The binder covers a largely helical surface of an HD domain-containing protein from Blautia coccoides, where leucines and isoleucines lie beside a cluster of acidic side chains. All structures and binding outcomes here are computed predictions, not assay results.

Target: MLEHYPELDAGKTLLMCLIHDIGEIYDGDISAALLSDSSQKYQGEHRAAERVFSLLPDRQKKSFMDLWQEYEDGRTPESRLVKALDKAETIIQHNIGKNPPNFDYAFNLQYGKPYFTEDALLEEIRSALDEETRRHIP

Starting binder: DDDDDDFDEFFDEAKKRFSKFSDDEDVFLAFDLLRQIAKDGDDDEIVERIEHAIRKALFMLSAFAFFEHLVRRRS

Predicted structure:
């Protein structure tokens, strides 16, 4: 896949995969349900990431924080690829795993869809995921 | 207890798989960092979140290889 995207920085993309959820390690997603706005969720995740990355030498702390922020912003090709794969993983887990009663599979047909457009491989992947999702809809 | 050994085996296998794609010292440093956080805390929820993050990263790594295989079959 990275050979299919020769313009991407492979090392950066792989490191981003490892650290993209670092802001959720201490509090998880549950703190988002307790917050009054999305800005407070972001600030909590930013503090968590900064706390974790402070265990690194100063140079790597800065580069890891910058990379985590790049993922959160979702504006670079590398960050958009990682976000697409994150959404794919979520959809796969819902299609093969155990879900709450009356889980809304139809919502997943639209979930994160823009991250898969304008790329033939990602569109092919998304089409296969959506075909499986539709099998869960009466 | 065997649960700690299972985590270390899972973690070492994940690191090994990433090393096949990158010699980047920062990738190894990220693994060492995640292991340190998992072992410093007595909080099972933090360990579970680290395991989940690594499983998701392994999915992304495997997706790179698997999707390249699919493209070859369809060409």
């Amino acid at each position: 896949m990275l050979e299919h995207y020769p313009e991407l920085d492979a090392g950066k993309t792989l490191l981003m995969c490892l650290i993209h959820d670092i802001g959720e390690i201490y509090d998880g997603d549950i703190s988002a349900a307790l917050l009054s706005d999305s800005s407070q969720k972001y600030q909590g995740e930013h503090r968590a990431a900064e706390r974790v990355f402070s265990l690194l030498p100063d140079r790597q702390k800065k580069s890891f924080m910058d990379l985590w922020q790049e993922y959160e912003d979702g504006r670079t090709p590398e960050s958009r690829l990682v976000k697409a794969l994150d959404k794919a993983e979520t959809i796969i887990q819902h299609n093969i795993g155990k879900n709450p009663p009356n889980f809304d599979y139809a919502f997943n047909l639209q979930y994160g869809k823009p991250y898969f457009t304008e790329d033939a491989l990602l569109e092919e992947i998304r089409s296969a995921l959506d075909e499986e999702t539709r099998r869960h809809i009466p | 207890d065997d649960d700690d050994d299972d985590f270390d085996e899972f973690f070492d296998e994940a690191k090994k798989r990433f090393s096949k794609f990158s010699d980047d010292e920062d990738v190894f440093l990220a693994f060492d960092l995640l292991r340190q956080i998992a072992k410093d805390g007595d909080d099972d929820e933090i360990v579970e979140r680290i395991e989940h993050a690594i499983r998701k990263a392994l999915f992304m790594l495997s997706a790179f290889a698997f999707f390249e295989h699919l493209v070859r079959r369809r060409s």

Substitutions are always in the binder, and each variant is built on and compared with the current lead, initially the starting design.

F64Y/E68H alters binder helix 3, where Phe64 contacts target Met1, Leu14, Leu81 and Leu85, and Glu68 sits near the like-charged target Glu3. The modeled variant appears to leave binding about unchanged, so the lead stays. Tyr64 keeps only target Leu81, and His68 has no stable partner. Relief of charge repulsion may offset the lost packing.

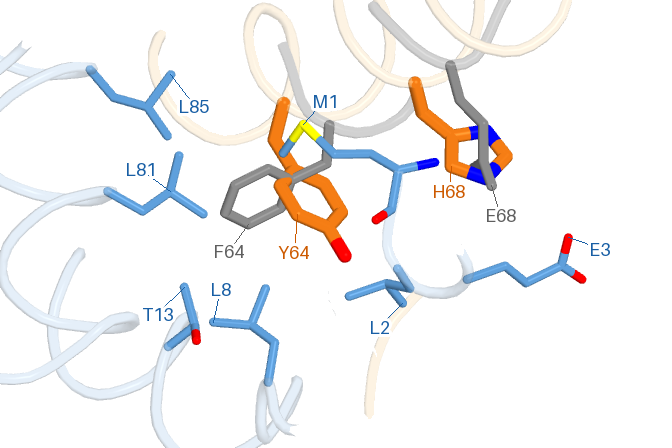
F64Y/E68H near target Met1, Glu3, Leu81 and Leu85, with old side chains gray, new ones orange and target residues blue. Each close-up shows one of several predicted models, with close polar atoms joined by dashes; only those that persist from model to model count as bonds in the text.

L61K/A63R replaces helix 3 residues that graze the target, Leu61 at Leu14 and Ala63 at Met1 and Leu85. The bottom line is poorer predicted binding. The binder shifts, Lys61 lies against target Leu14, and Arg63 only brushes target Met1 and Glu3. Charges probably suit this nonpolar patch poorly.

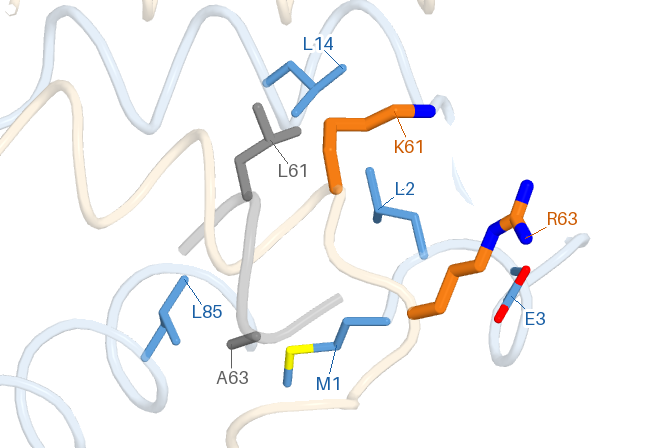
L61K/A63R with target Met1, Glu3, Leu14 and Leu85.

V71R lengthens a residue late in helix 3 that just reaches target Leu121. This variant gives a predicted affinity gain and becomes the current lead. Arg71 itself only skims target Tyr5 and Leu121, but the binder repositions, bringing its Phe67 onto target Leu122 and its Leu70 onto target Leu121. The benefit may therefore be indirect.

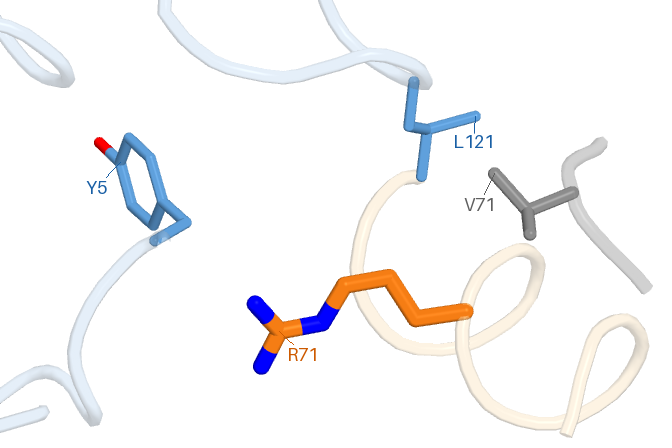
V71R with target Tyr5 and Leu121, the old binder overlaid on the new pose.

S22M enlarges a binder loop residue in faint contact with target Gly11 and Leu14. In the model, it impairs binding severely. Met22 rests against both, so added contact is not enough; the loop may need a small or polar side chain.

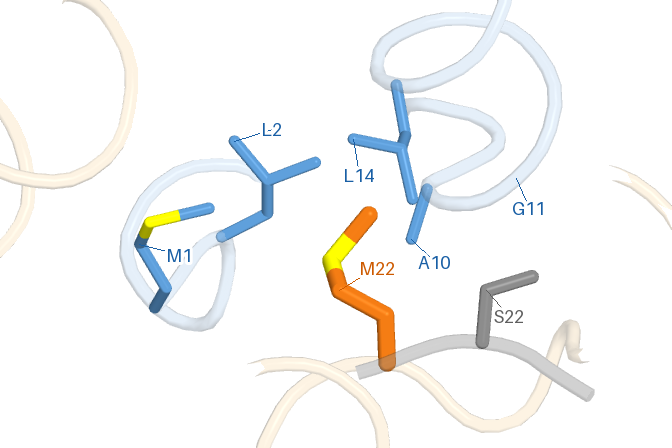
S22M with target Ala10, Gly11 and Leu14.

F18I/D26F/F67W changes each binder helix. Phe18 touches target Leu14, Asp26 touches target Phe64, and Phe67 touches target Asp119, Leu121 and Leu122. Predicted binding comes out far poorer. The binder moves: Ile18 meets target Leu14 and Leu18, Phe26 turns to target Leu15, and Trp67 trades its position's former partners for target Ile125. No single substitution can be blamed.

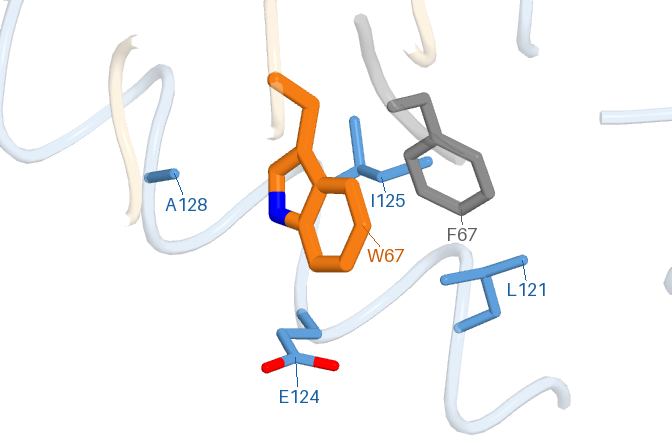
F67W with target Leu121, Glu124 and Ile125, the old binder overlaid on the new pose.

F67Y/L70R revisits binder Phe67, on target Asp119, Leu121 and Leu122, along with Leu70, on target Leu121. Predicted affinity rises, making this the current lead. Tyr67 retains the ring's contacts, adds target Leu81 and hydrogen-bonds to target Asp119, while Arg70 still covers target Leu121. A hydroxyl plausibly suits this boundary between nonpolar and acidic surface, though neither substitution is tested alone.

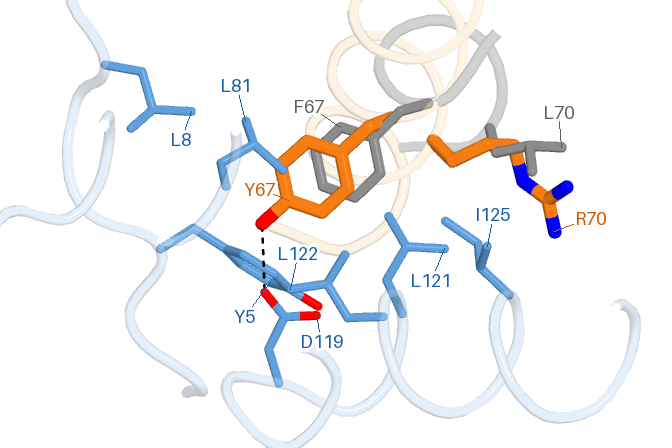
F67Y/L70R with target Leu81, Asp119, Leu121 and Leu122.

I46L/A63V changes helix 3 at Ile46, which rests on target Tyr26, and Ala63, which grazes target Leu85. The modeled pair appears to weaken binding greatly. Leu46 moves to target Ile25 and Val52, Val63 meets target Ile92, and binder Lys56 loses a salt bridge to target Glu89. The shifted fit may be the cost.

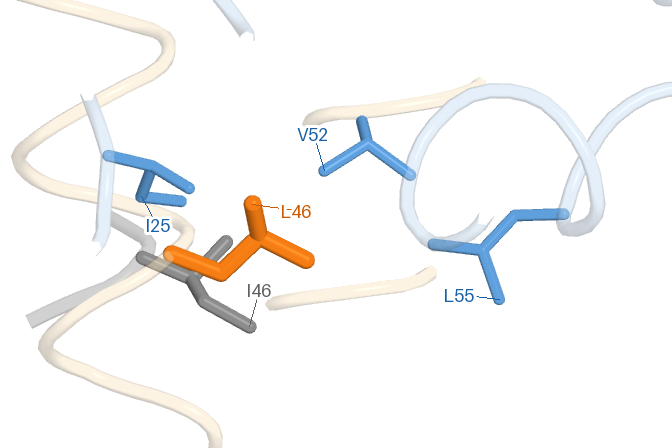
I46L with target Ile25, Val52 and Leu55, the old binder overlaid on the new pose.

F18M/S22L replaces binder Phe18, against target Leu14 and Leu18, and Ser22, lightly touching target Gly11 and Leu14. The upshot is much poorer predicted binding. Met18 keeps the same partners, and Leu22 sits more firmly on its own. As with S22M, loop bulk is a suspect.

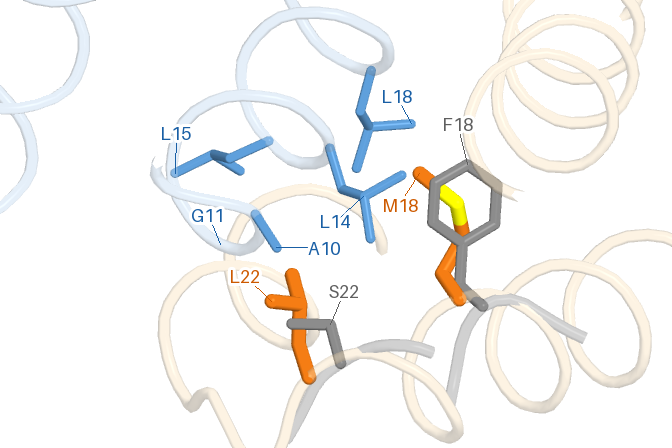
F18M/S22L with target Gly11, Leu14 and Leu18.

K56R/A57Q/R74Q acts along helix 3. Lys56 pairs with target Asp21, Asp86 and Glu89, and Ala57 touches target Leu18. Arg74 contacts target Tyr5 and Leu121 and pairs with target Glu124. The variant shows a predicted affinity loss. Arg56 keeps the salt bridges, and hydrogen bonds form from Arg56 to target Thr90, Gln57 to target Asp21 and Gln74 to target Tyr5. These may not repay burying a polar group at position 57 and removing the charge at 74.

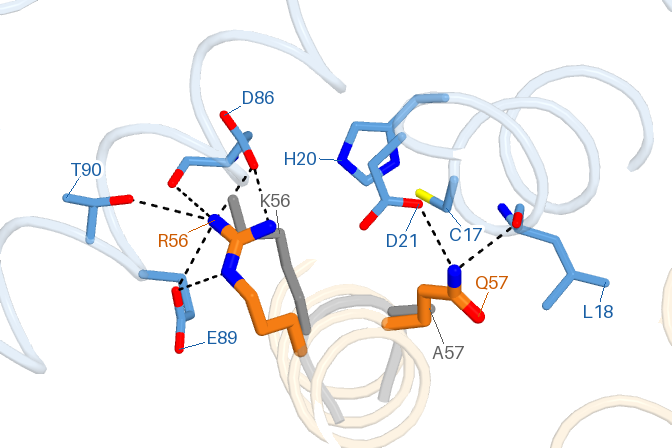
K56R/A57Q with target Leu18, Asp21, Asp86, Glu89 and Thr90.

L33N/M60H makes two central positions polar. Binder Leu33 nestles among target Val52, Phe53, Leu55 and Leu56, and binder Met60 among target Cys17, His20, Val82, Leu85 and Asp86. Modeled binding is badly impaired. The binder shifts, Asn33 keeps only target Leu56, and His60 hydrogen-bonds to target His20 but loses Val82. Lost hydrophobic packing is the likely cause.

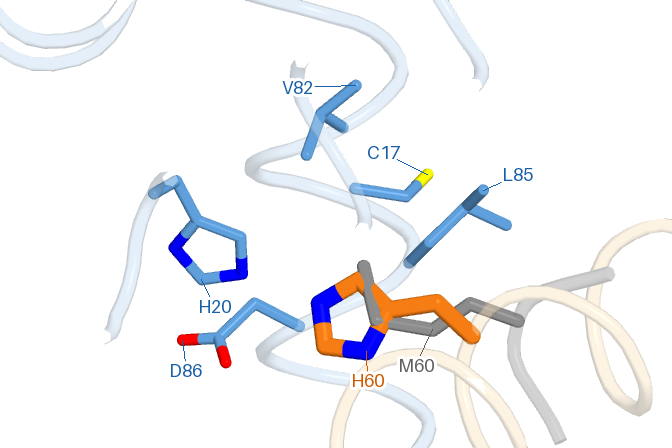
M60H with target Cys17, His20, Val82, Leu85 and Asp86.

L34W enlarges a helix 2 residue that skims target Leu18 and Ile22. Overall, predicted binding is about unchanged, and the lead stays. Trp34 covers both plus target Ile25 and hydrogen-bonds to the target Leu18 backbone. There seems to be room for bulk, without a clear reward.

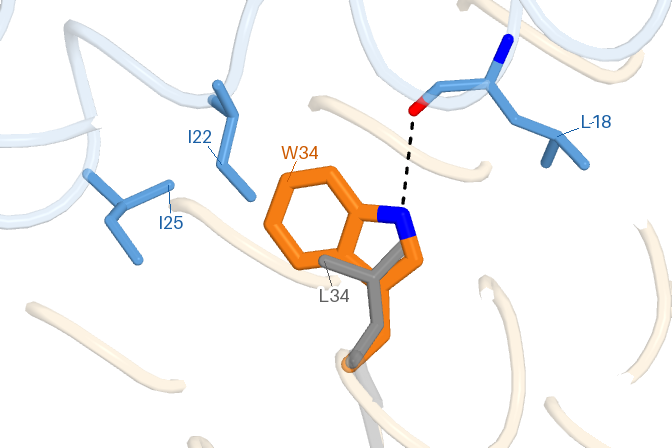
L34W with target Leu18, Ile22 and Ile25.

Q36H changes a helix 2 residue in slight contact with target Leu55. Predicted affinity is near parity, and the substitution is not kept. His36 is equally peripheral, which probably explains the indifference.

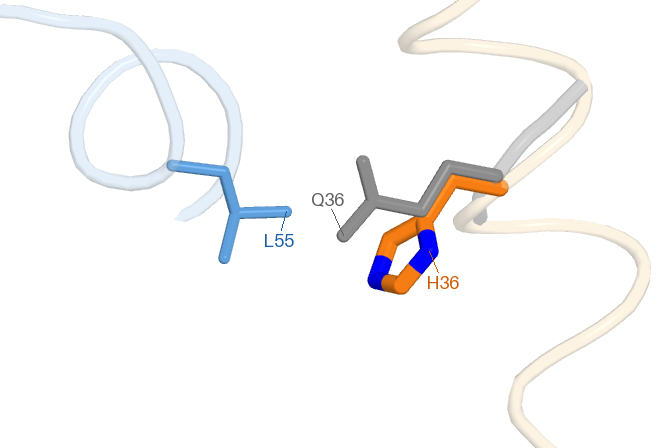
Q36H beside target Leu55.

I37V/A53L/E68M spans helices 2 and 3. Ile37 touches target Val52 and Leu55, Ala53 has no stable partner, and Glu68 grazes target Leu8. The modeled trio appears to enhance binding and becomes the current lead. Val37 keeps only target Val52, but Leu53 reaches target Leu18, Asp21 and Ile22, and Met68 settles on target Leu8. Filling these spaces with nonpolar side chains may help, though the contributions cannot be separated.

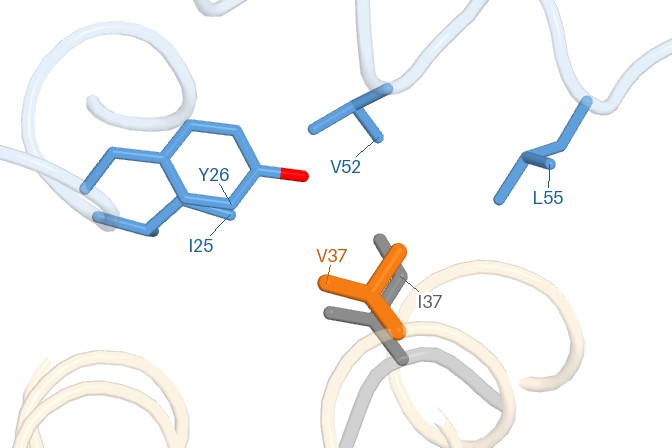
I37V with target Ile25, Tyr26, Val52 and Leu55.

I46L/F59T replaces binder Ile46, on target Tyr26, and Phe59, on target Glu89 and Ile92. On balance, predicted binding is about the same, so the lead stays. Leu46 adds target Ile25, while Thr59 keeps the ring's partners and hydrogen-bonds to target Gln93. An aromatic group seems dispensable at 59 in this combination.

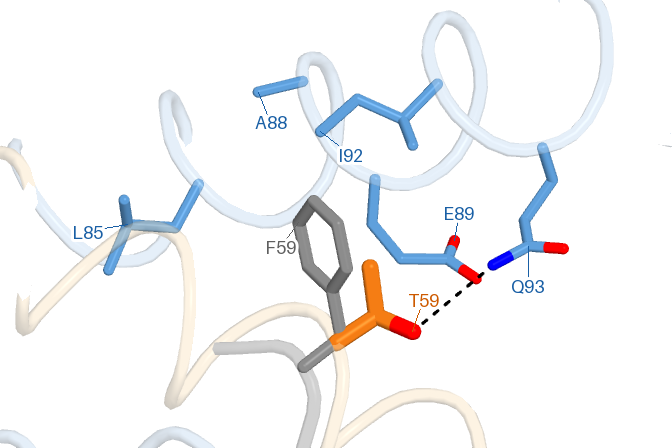
F59T with target Glu89, Ile92 and Gln93.

F59K/F64L/Y67W exchanges the aromatic residues at three helix 3 positions. Phe59 touches target Glu89 and Ile92; Phe64 covers target Ala10, Thr13, Leu14, Leu81 and Leu85; and Tyr67 lies on target Leu81, Asp119, Leu121 and Leu122. The predicted affinity loss is large. Lys59 pairs with target Glu89 but leaves Ile92, and Leu64 loses target Ala10 and Leu14. Trp67 spreads to target Tyr5 and Leu8, possibly displacing binder Met68 and Arg71, which both lose target Leu8.

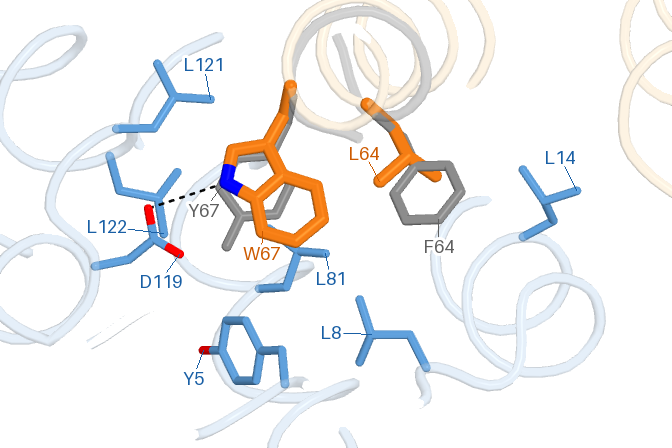
F64L/Y67W with target Tyr5, Leu8, Leu14, Leu81 and Asp119.

S22M/I46L combines changes at binder Ser22, close to target Gly11 and Leu14, and Ile46, on target Tyr26. In the model, binding suffers heavily. The binder shifts, with Met22 on target Leu14 and Leu46 on target Ile25 in place of Tyr26. This again fits a loop that resists larger nonpolar residues, although I46L may contribute.

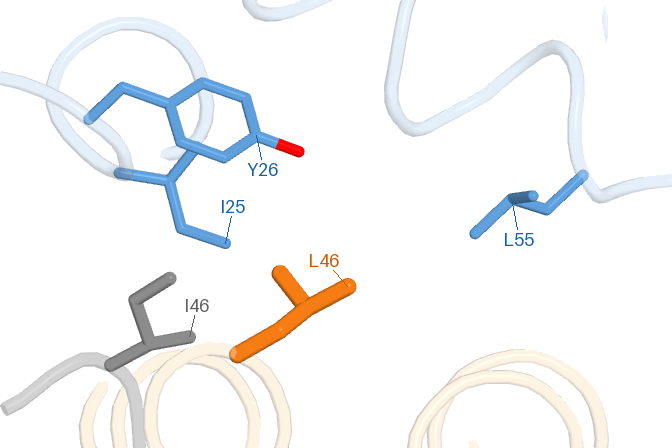
I46L with target Ile25, Tyr26 and Leu55.

F7L/I46L/A63V changes binder Phe7, which has no stable target contact, Ile46, on target Tyr26, and Ala63, grazing target Leu85. The net result is roughly unchanged predicted binding, and the lead stays. Leu7 remains off the interface, Leu46 touches target Ile25 and Tyr26, and Val63 rests on target Leu85. That packing may offset binder Met60 losing target Val82.

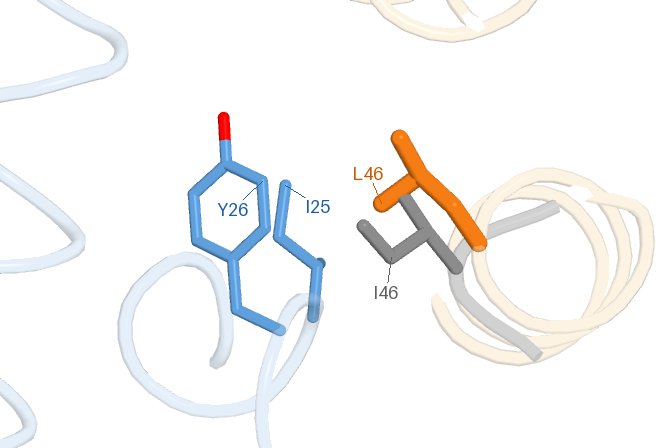
I46L, from F7L/I46L/A63V, with target Ile25 and Tyr26.

I46L alone replaces the binder isoleucine resting on target Tyr26. Predicted affinity drops sharply. Leu46 touches target Ile25 and Tyr26, while binder Ala30, Leu34 and Met60 lose target Leu18, Ile22 and Val82, respectively. Leu46 has the same partners in the variants near parity, so the contacts do not explain this drop.

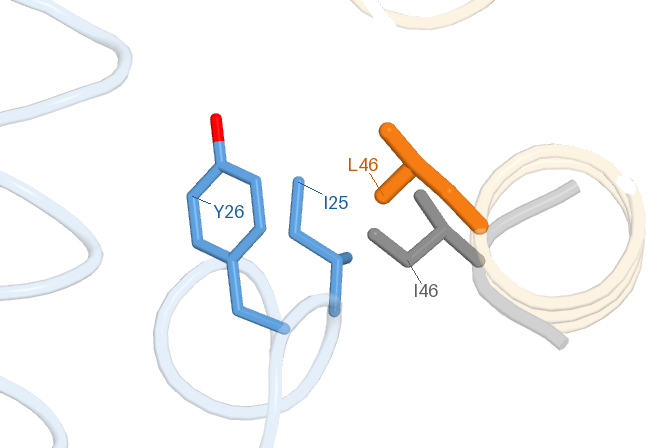
I46L alone with target Ile25 and Tyr26.

The best design overall carries I37V/A53L/F67Y/E68M/L70R/V71R. Its interface is modeled with confidence, and it is predicted to bind far better than the starting design.

Final binder: DDDDDDFDEFFDEAKKRFSKFSDDEDVFLAFDLLRQVAKDGDDDEIVERIEHLIRKALFMLSAFAFYMHRRRRRS

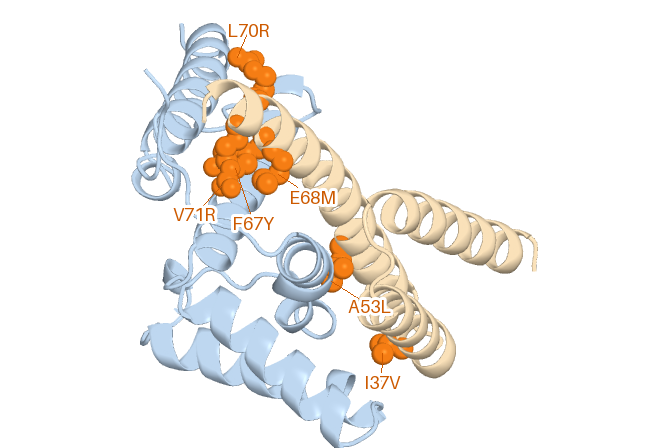
The final complex, with the target pale blue, the binder pale orange and side chains that differ from the start as orange spheres.

The predictions favor a nonpolar core on binder helices 2 and 3: Leu33 against target Val52 through Leu56, Leu53 by target Leu18 and Ile22, Met60 by target Cys17 and Val82, Phe64 across target Leu14 and Leu85, and Met68 on target Leu8. Polar groups fit alongside it, with binder Arg49 bonding to the backbone of target Ile25 and Tyr26, Lys56 pairing with target Asp21 and Asp86, and Tyr67 bonding to target Asp119. Arginines suit the end of helix 3, where Arg71 ultimately meets target Tyr5, Pro6 and Leu8, and Arg74 pairs with target Glu3 and Glu124.

Binder positions 34 and 36 tolerate the changes tried. The predictions argue against methionine at 22 and leucine at 46. On evidence from combined substitutions only, they also disfavor leucine at 22, polar residues at 33 and 60, positive charges at 61 and 63, and tryptophan at 67.